# A Minibinder on the Strands of a DUF3276 Family Protein

The most distinctive residue of this site was a phenylalanine in a strand of the target. A histidine followed two positions later and an arginine two after that, while an aspartate sat just before it in a loop. A binder here had to cover an aromatic ring and also answer charges of both signs.

The target was a DUF3276 family protein from Flavobacterium sp., and the binder was a 93-residue minibinder. No experiment stood behind any binding verdict in this tutorial: structures and outcomes alike were computed.

Target sequence: MKKKELYSARFSRSNRTFFFDIKETVSGIVYLQISESKLVDDQFEHQRLSVFAESLDNFTDELAKAKYALRKISEQRHSEKKRKTQKR

Starting binder sequence: NPLPRGSPAYQALKAKLFRRIYEELSRRAARKGLEEKDFASLLRYFLDHAEELLGMGVGDEEVEEVVEEIASDFDRFAAFAREMRRRARGEAQ

The phenylalanine was target Phe44, followed by His46 and Arg48 and preceded by Asp42. In the starting model, binder helices 2 and 3 covered the site. Asp38, Ser41, Ala81, Met84 and Arg85 of the binder all lay against Phe44. Binder Asp48 and Glu52 paired with target Arg48, while binder Glu69 and Asp73 paired with target Lys23.

Each mutant below was compared with the parent sequence, meaning the best design up to that point. A mutant became the new parent only if it was predicted to bind better.

## p.Ser41Tyr + p.Phe77Gln

Logged p.Ser41Tyr + p.Phe77Gln. Predicted affinity for the target: worsened. On helix 2, Ser41 had rested on target Phe44 and hydrogen-bonded to His46. Tyr41 reached Phe44, Glu45 and His46, and its side chain bonded to the backbone of His46. On helix 3, Phe77 had packed against target Phe19 and Ser35. Gln77 kept Phe19, added His46, and formed hydrogen bonds to Ser37 and His46. The mutant therefore lost ground despite new polar contacts. Perhaps polar glutamine was a poorer match for Phe19 than an aromatic ring, but the two mutations were not separated.

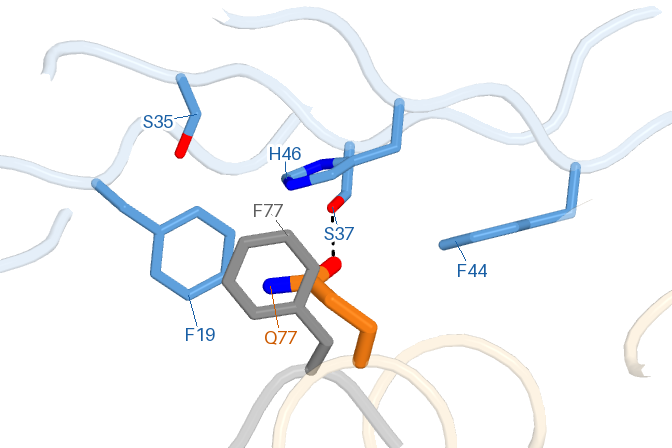
Close-up of p.Phe77Gln, with the old side chain in gray, the new one in orange, and target residues Phe19, Ser35, Ser37, Phe44 and His46 in blue. The close-ups each come from a single predicted structure, whose polar contacts are dashed; the text goes by what most predictions agree on, which may be fewer bonds.

## p.His49Gln + p.Glu62His

As a result of p.His49Gln + p.Glu62His, predicted affinity toward the target was gained. On helix 2, His49 had hydrogen-bonded to target Arg48 and packed against it. Gln49 kept the packing but directed its hydrogen bond to target Gln33 instead. On helix 3, residue 62 touched target Val26 both as glutamate and as histidine. The new polar bond to Gln33 may have helped, although the pair left each mutation's share unknown. Both were carried forward into the new parent sequence.

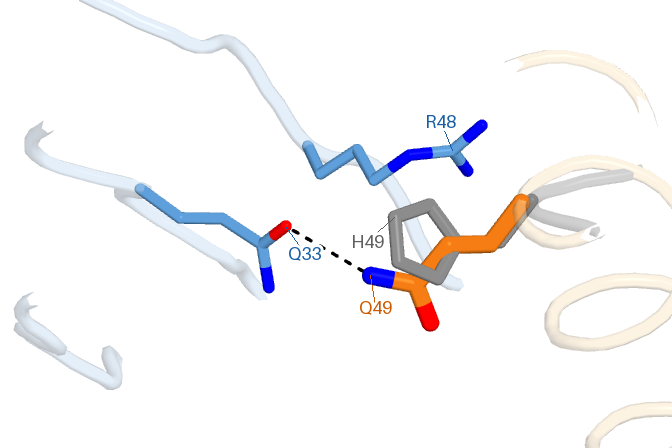
Close-up of p.His49Gln, with target residues Gln33 and Arg48.

## p.His62Arg + p.Phe77Tyr

The binder bearing p.His62Arg + p.Phe77Tyr was predicted to engage the target less tightly than the parent sequence did. Arg62 still lay against target Val26, as His62 had. Tyr77 held on to target Phe19 and replaced the packing on Ser35 with a hydrogen bond to it. Elsewhere, binder Met56 lost its contact with target Phe52. These changes were small, and they did not clearly explain the result or show which mutation was responsible.

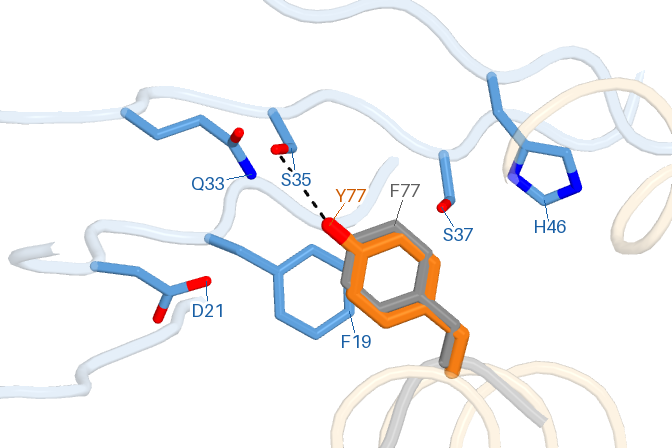
Close-up of p.Phe77Tyr, with target residues Phe19, Asp21, Gln33, Ser35, Ser37 and His46.

## p.Arg85Met

Applied to the parent sequence, p.Arg85Met was predicted to disfavor binding. Arg85, on helix 3, had packed against target Asp42 and Phe44. It had also formed a salt bridge with Asp42 and a hydrogen bond to that residue's backbone. Met85 kept Phe44 and gained Leu39, but every contact with Asp42 was gone. Here the mutation stood alone, so the loss belonged to it. A likely reading is that a long, greasy side chain was a poor exchange for a charged one beside acidic Asp42.

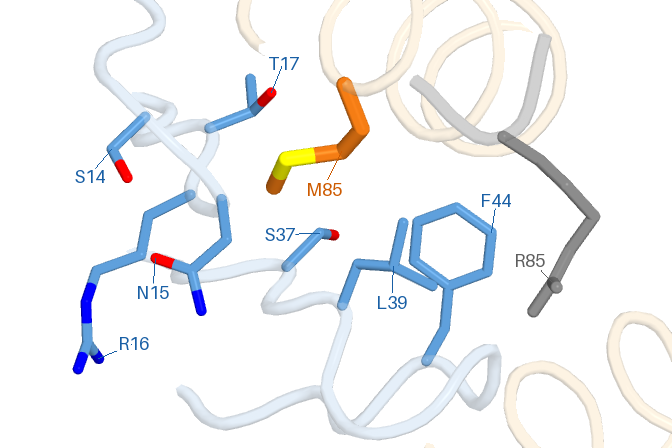
Close-up of p.Arg85Met, with the old binder laid onto the new pose and target residues Ser14, Asn15, Arg16, Thr17, Ser37, Leu39 and Phe44.

## p.Phe77Met

My guess, from the prediction, is that p.Phe77Met left binding about unchanged. Phe77 had packed against target Phe19 and Ser35, whereas Met77 packed against Phe19 and His46. Binder Tyr45 also lost its hydrogen bond to target Ser35. Methionine is not aromatic, but it is hydrophobic, which may have been enough to satisfy Phe19.

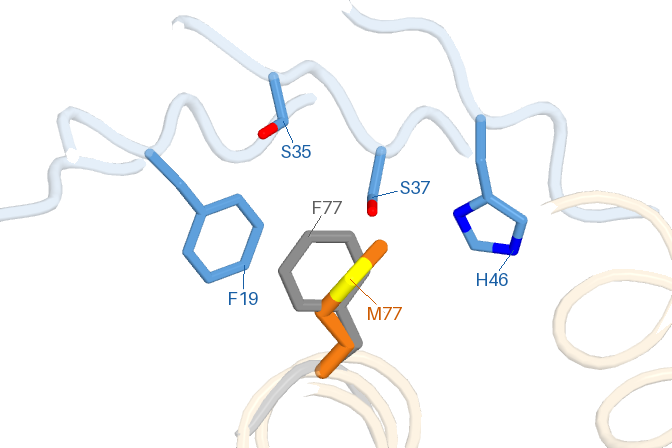
Close-up of p.Phe77Met, with target residues Phe19, Ser35, Ser37 and His46.

## p.Glu65Gln + p.Glu69Asn

Logged p.Glu65Gln + p.Glu69Asn. Predicted affinity for the target: maintained, or nearly so. Both residues were on helix 3. Glu65 had only grazed target Met1, and Gln65 made no lasting contact. Glu69 had formed a salt bridge with target Lys23, which Asn69 did not replace. Binder Asp73 also paired with Lys23, so the bridge from Glu69 may have been partly redundant.

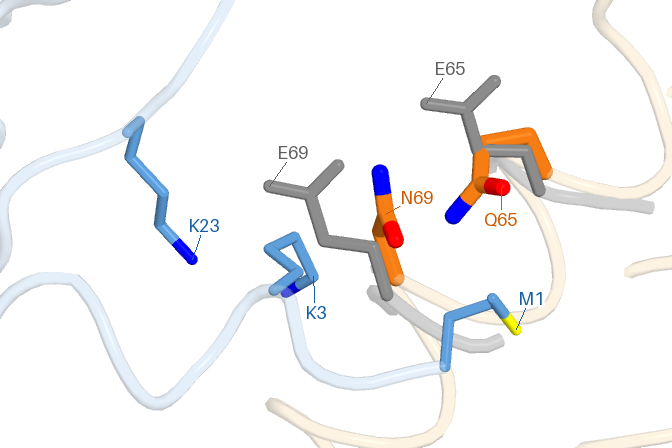
Close-up of p.Glu69Asn and p.Glu65Gln, with target residues Met1, Lys3 and Lys23.

## p.Leu42Asn + p.Arg85Lys

As a result of p.Leu42Asn + p.Arg85Lys, predicted affinity toward the target was lost, and by a large margin. On helix 2, Leu42 had packed against target His46, which Asn42 scarcely met. On helix 3, Lys85 preserved the salt bridge to target Asp42, the hydrogen bond to its backbone, and the packing on Asp42 and Phe44. Nearby, binder Asp38 and Ser41 lost their packing on Phe44, and Ser41 gave up its hydrogen bond to His46. Because lysine retained so much, the loss of hydrophobic Leu42 looked the likelier cause, though no mutant tested it alone.

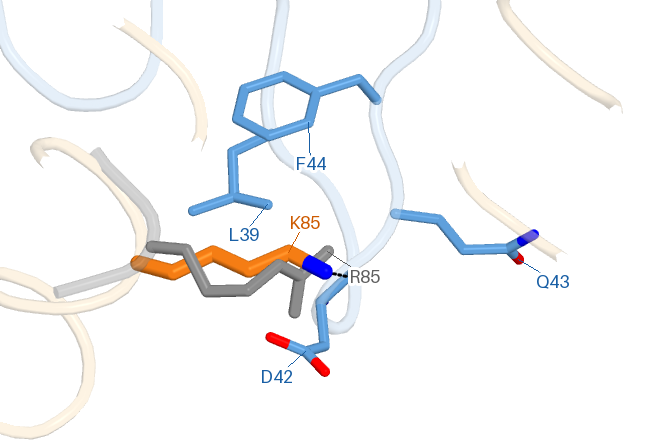
Close-up of p.Arg85Lys, with target residues Leu39, Asp42, Gln43 and Phe44.

## p.Asp48Tyr

The binder bearing p.Asp48Tyr was predicted to engage the target less tightly than the parent sequence did. Asp48, on helix 2, had paired its charge with target Arg48 in the starting model. In the parent model, its backbone hydrogen-bonded to the same arginine. Tyr48 made only glancing contact there, although binder Tyr45 gained a hydrogen bond to Arg48. The simplest inference is that neutral tyrosine could not offer the negative charge that suited Arg48.

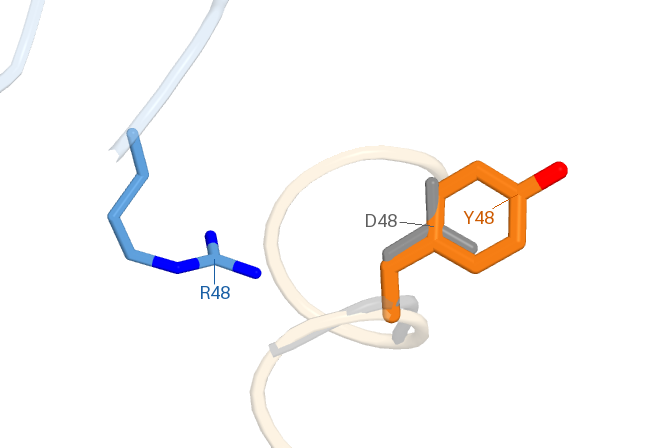
Close-up of p.Asp48Tyr, with target residue Arg48.

## p.Glu65Tyr

Applied to the parent sequence, p.Glu65Tyr was predicted to be close to binding-neutral. On helix 3, Glu65 had only skimmed target Met1, while Tyr65 packed against it. The extra contact did not register as a gain. Perhaps touching a single residue at the very start of the target chain was worth little.

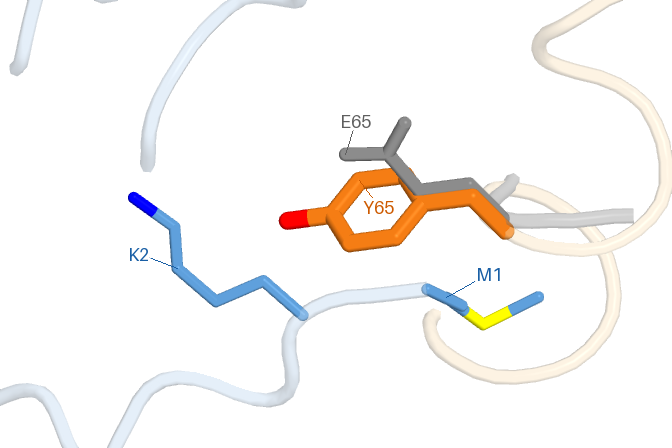
Close-up of p.Glu65Tyr, with target residues Met1 and Lys2.

## p.Asp73Phe

My guess, from the prediction, is that p.Asp73Phe weakened binding. Asp73, on helix 3, had formed a salt bridge with target Lys23 while sitting near the like-charged Asp21. Phe73 packed against both residues but could pair with neither charge. Two contacts elsewhere also disappeared: the hydrogen bond from binder Tyr45 to target Ser35, and the packing of binder Met84 on target Arg16. Losing the charge partner for Lys23 probably outweighed relief from the repulsion near Asp21.

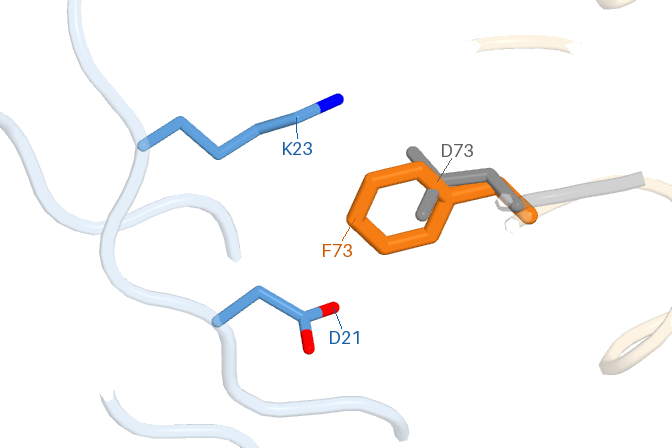
Close-up of p.Asp73Phe, with target residues Asp21 and Lys23.

## p.Phe80Asn

Logged p.Phe80Asn. Predicted affinity for the target: improved. Phe80, on helix 3, had packed against target Arg10 and Phe19. Asn80 kept Phe19, let go of Arg10, and both packed against Thr17 and hydrogen-bonded to it. Binder Arg85 also gained packing on target Leu39. A small polar side chain may simply have suited polar Thr17 better than a large ring did. As a single mutation, p.Phe80Asn earned the predicted gain by itself, and it joined p.His49Gln and p.Glu62His in the new parent sequence.

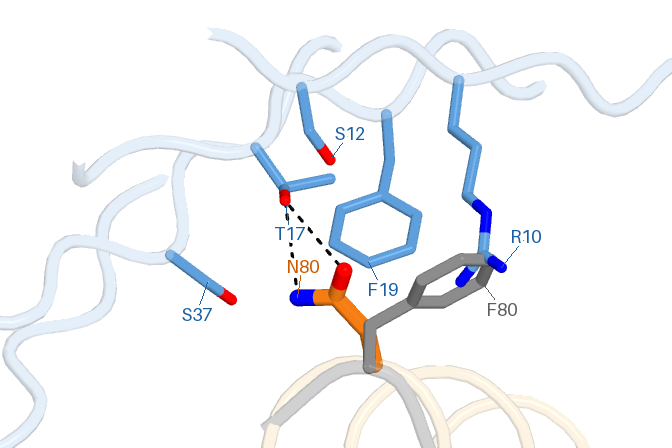
Close-up of p.Phe80Asn, with target residues Arg10, Ser12, Thr17, Phe19 and Ser37.

## p.Tyr45Trp + p.Arg85Tyr

As a result of p.Tyr45Trp + p.Arg85Tyr, predicted affinity toward the target was lost. On helix 2, Tyr45 had packed against target His46, Gln47 and Arg48 and hydrogen-bonded to Ser35. Trp45 packed against all four, and gained hydrogen bonds from its side chain to the backbone of His46 and from its own backbone to Arg48. On helix 3, Tyr85 kept Leu39, Phe44 and the bond to the backbone of Asp42, but not the salt bridge. Binder Asp48 lost its contacts with target Arg48. Tryptophan's extra bulk may have disturbed its neighbors, but the pair hid which mutation mattered.

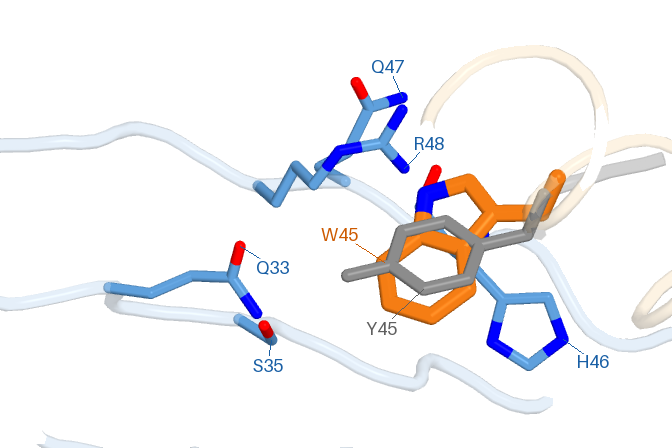
Close-up of p.Tyr45Trp, with target residues Gln33, Ser35, His46, Gln47 and Arg48.

## p.Tyr45Asn + p.Ala81Phe

The binder bearing p.Tyr45Asn + p.Ala81Phe was predicted to engage the target far less tightly than the parent sequence did. Asn45 still packed against target His46 and hydrogen-bonded to Arg48, but it no longer covered Gln47 or bonded to Ser35. On helix 3, Ala81 had touched target Phe44, and the larger Phe81 packed against both Phe44 and Ser37. Around them, binder Ser41 lost Phe44 and His46, and Leu42 lost His46. Giving up the aromatic ring at position 45 was a plausible cause, but the bulk added at position 81 could not be ruled out.

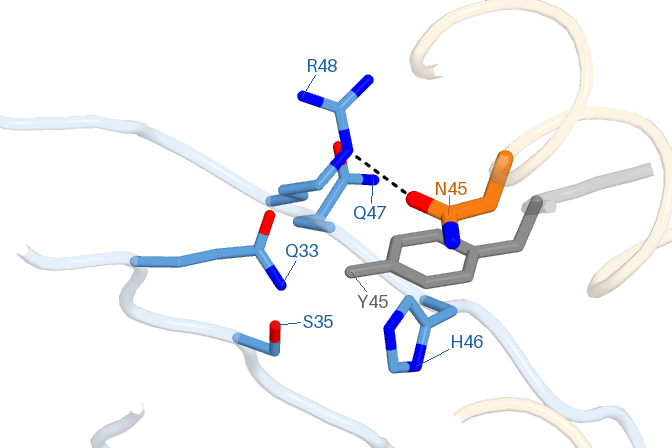
Close-up of p.Tyr45Asn, with target residues Gln33, Ser35, His46, Gln47 and Arg48.

## p.Gln49Tyr + p.His62Glu

Applied to the parent sequence, p.Gln49Tyr + p.His62Glu was predicted to be roughly binding-neutral. Gln49 had hydrogen-bonded to target Gln33 and packed against Arg48. Tyr49 packed against both without the hydrogen bond. Glu62 touched target Val26 just as His62 had. Tyrosine's broader packing may have made up for the lost bond, so glutamine was not shown to be essential at position 49.

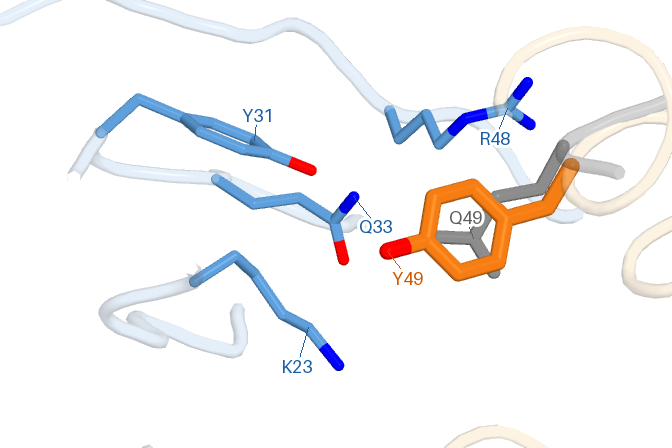
Close-up of p.Gln49Tyr, with target residues Lys23, Tyr31, Gln33 and Arg48.

## p.Lys37Asn

My guess, from the prediction, is that p.Lys37Asn left binding about unchanged. Lys37, on helix 2, had formed a salt bridge with target Asp42 and a hydrogen bond to its backbone. Asn37 made no lasting contact with the target. Binder Arg85 still paired with Asp42, which may explain why the loss cost so little.

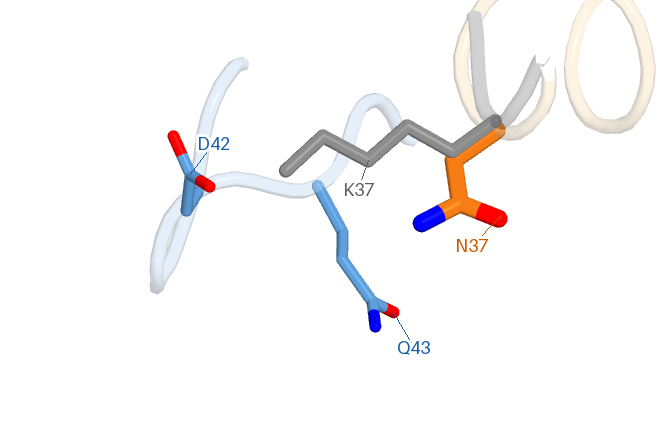
Close-up of p.Lys37Asn, with target residues Asp42 and Gln43.

## p.Tyr45Phe

Logged p.Tyr45Phe. Predicted affinity for the target: maintained, give or take. Phe45 lacked the hydroxyl group and lost the hydrogen bond to target Ser35. It kept all the packing on His46, Gln47 and Arg48, and its backbone hydrogen-bonded to Arg48. The aromatic ring, more than the hydroxyl, seemed to be what this position supplied.

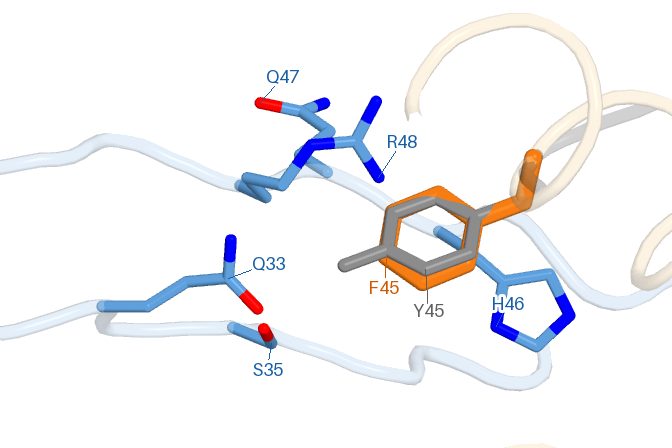
Close-up of p.Tyr45Phe, with target residues Gln33, Ser35, His46, Gln47 and Arg48.

## p.Arg87Lys

As a result of p.Arg87Lys, predicted affinity toward the target was neither clearly gained nor lost. Residue 87, on helix 3, made no lasting contact with the target as either arginine or lysine, and both carry a positive charge. The only recorded shift was that binder Arg85 lost its packing on target Leu39. A like-for-like exchange away from the contacts would be expected to matter little.

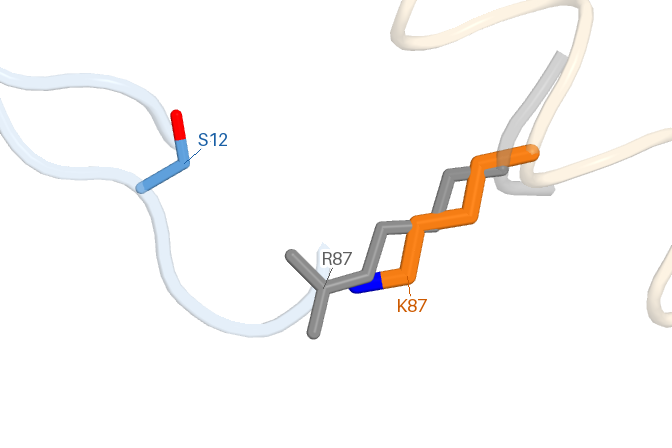
Close-up of p.Arg87Lys, with target residue Ser12.

## p.Tyr45Phe + p.Arg85Thr

The binder bearing p.Tyr45Phe + p.Arg85Thr was predicted to engage the target about as tightly as the parent sequence did. Phe45 again kept the packing on target His46, Gln47 and Arg48. Thr85 merely brushed Leu39, Asp42 and Phe44, giving up the salt bridge and hydrogen bond to Asp42. Binder Asp48 also lost its contacts with target Arg48, while Met84 gained Leu39. The contacts did not explain why so many losses cost so little. Small threonine may have been easier to accommodate than methionine.

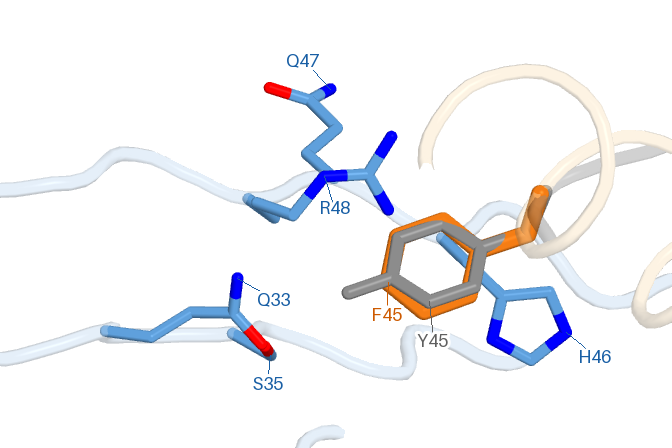
Close-up of p.Tyr45Phe, with target residues Gln33, Ser35, His46, Gln47 and Arg48.

## The final design

The best design overall was the parent sequence that carried p.His49Gln, p.Glu62His and p.Phe80Asn. Its predicted binding was far better than that of the starting design.

Final binder sequence: NPLPRGSPAYQALKAKLFRRIYEELSRRAARKGLEEKDFASLLRYFLDQAEELLGMGVGDEHVEEVVEEIASDFDRFAANAREMRRRARGEAQ

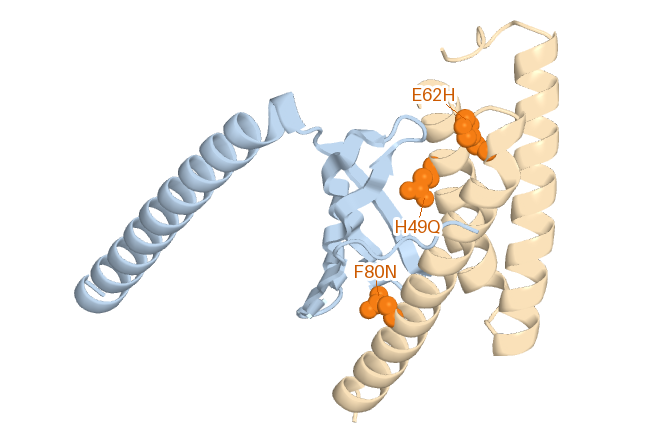
The whole final complex, with the target in pale blue, the binder in pale orange, and the side chains that differed from the start shown as orange spheres.

## What this target wanted from a binder

The predictions favored a hydrophobic center with charges placed around it. Facing target Phe19, binder position 77 accepted phenylalanine or methionine, while glutamine and tyrosine appeared only in weaker pairs. Facing His46, Gln47 and Arg48, position 45 called for an aromatic ring of moderate size: phenylalanine matched tyrosine, whereas tryptophan and asparagine appeared in losing pairs. Leucine at position 42 looked valuable against His46, though that evidence also came from a pair.

Charge mattered most clearly at two positions. Aspartate was favored over tyrosine at position 48, near target Arg48, and over phenylalanine at position 73, beside Lys23. At position 80, near Thr17, small polar asparagine was favored over phenylalanine. Each of these three comparisons rested on a single mutation.

Position 85, near Asp42 and Phe44, was subtler. Arginine was favored over methionine, yet threonine was tolerated alongside p.Tyr45Phe, so a salt bridge there was helpful at most, not a proven requirement. Glutamine at 49 and histidine at 62 arrived together in a predicted improvement, but tyrosine and glutamate together did about as well.

Positions 37, 65, 69 and 87 tolerated the changes tried, which left them free for other design needs. The predictions advised against placing large hydrophobic side chains where the target offered a charge to pair with, and against trading hydrophobic contacts for polar ones at the center. They also showed that adding contacts did not by itself make a better binder.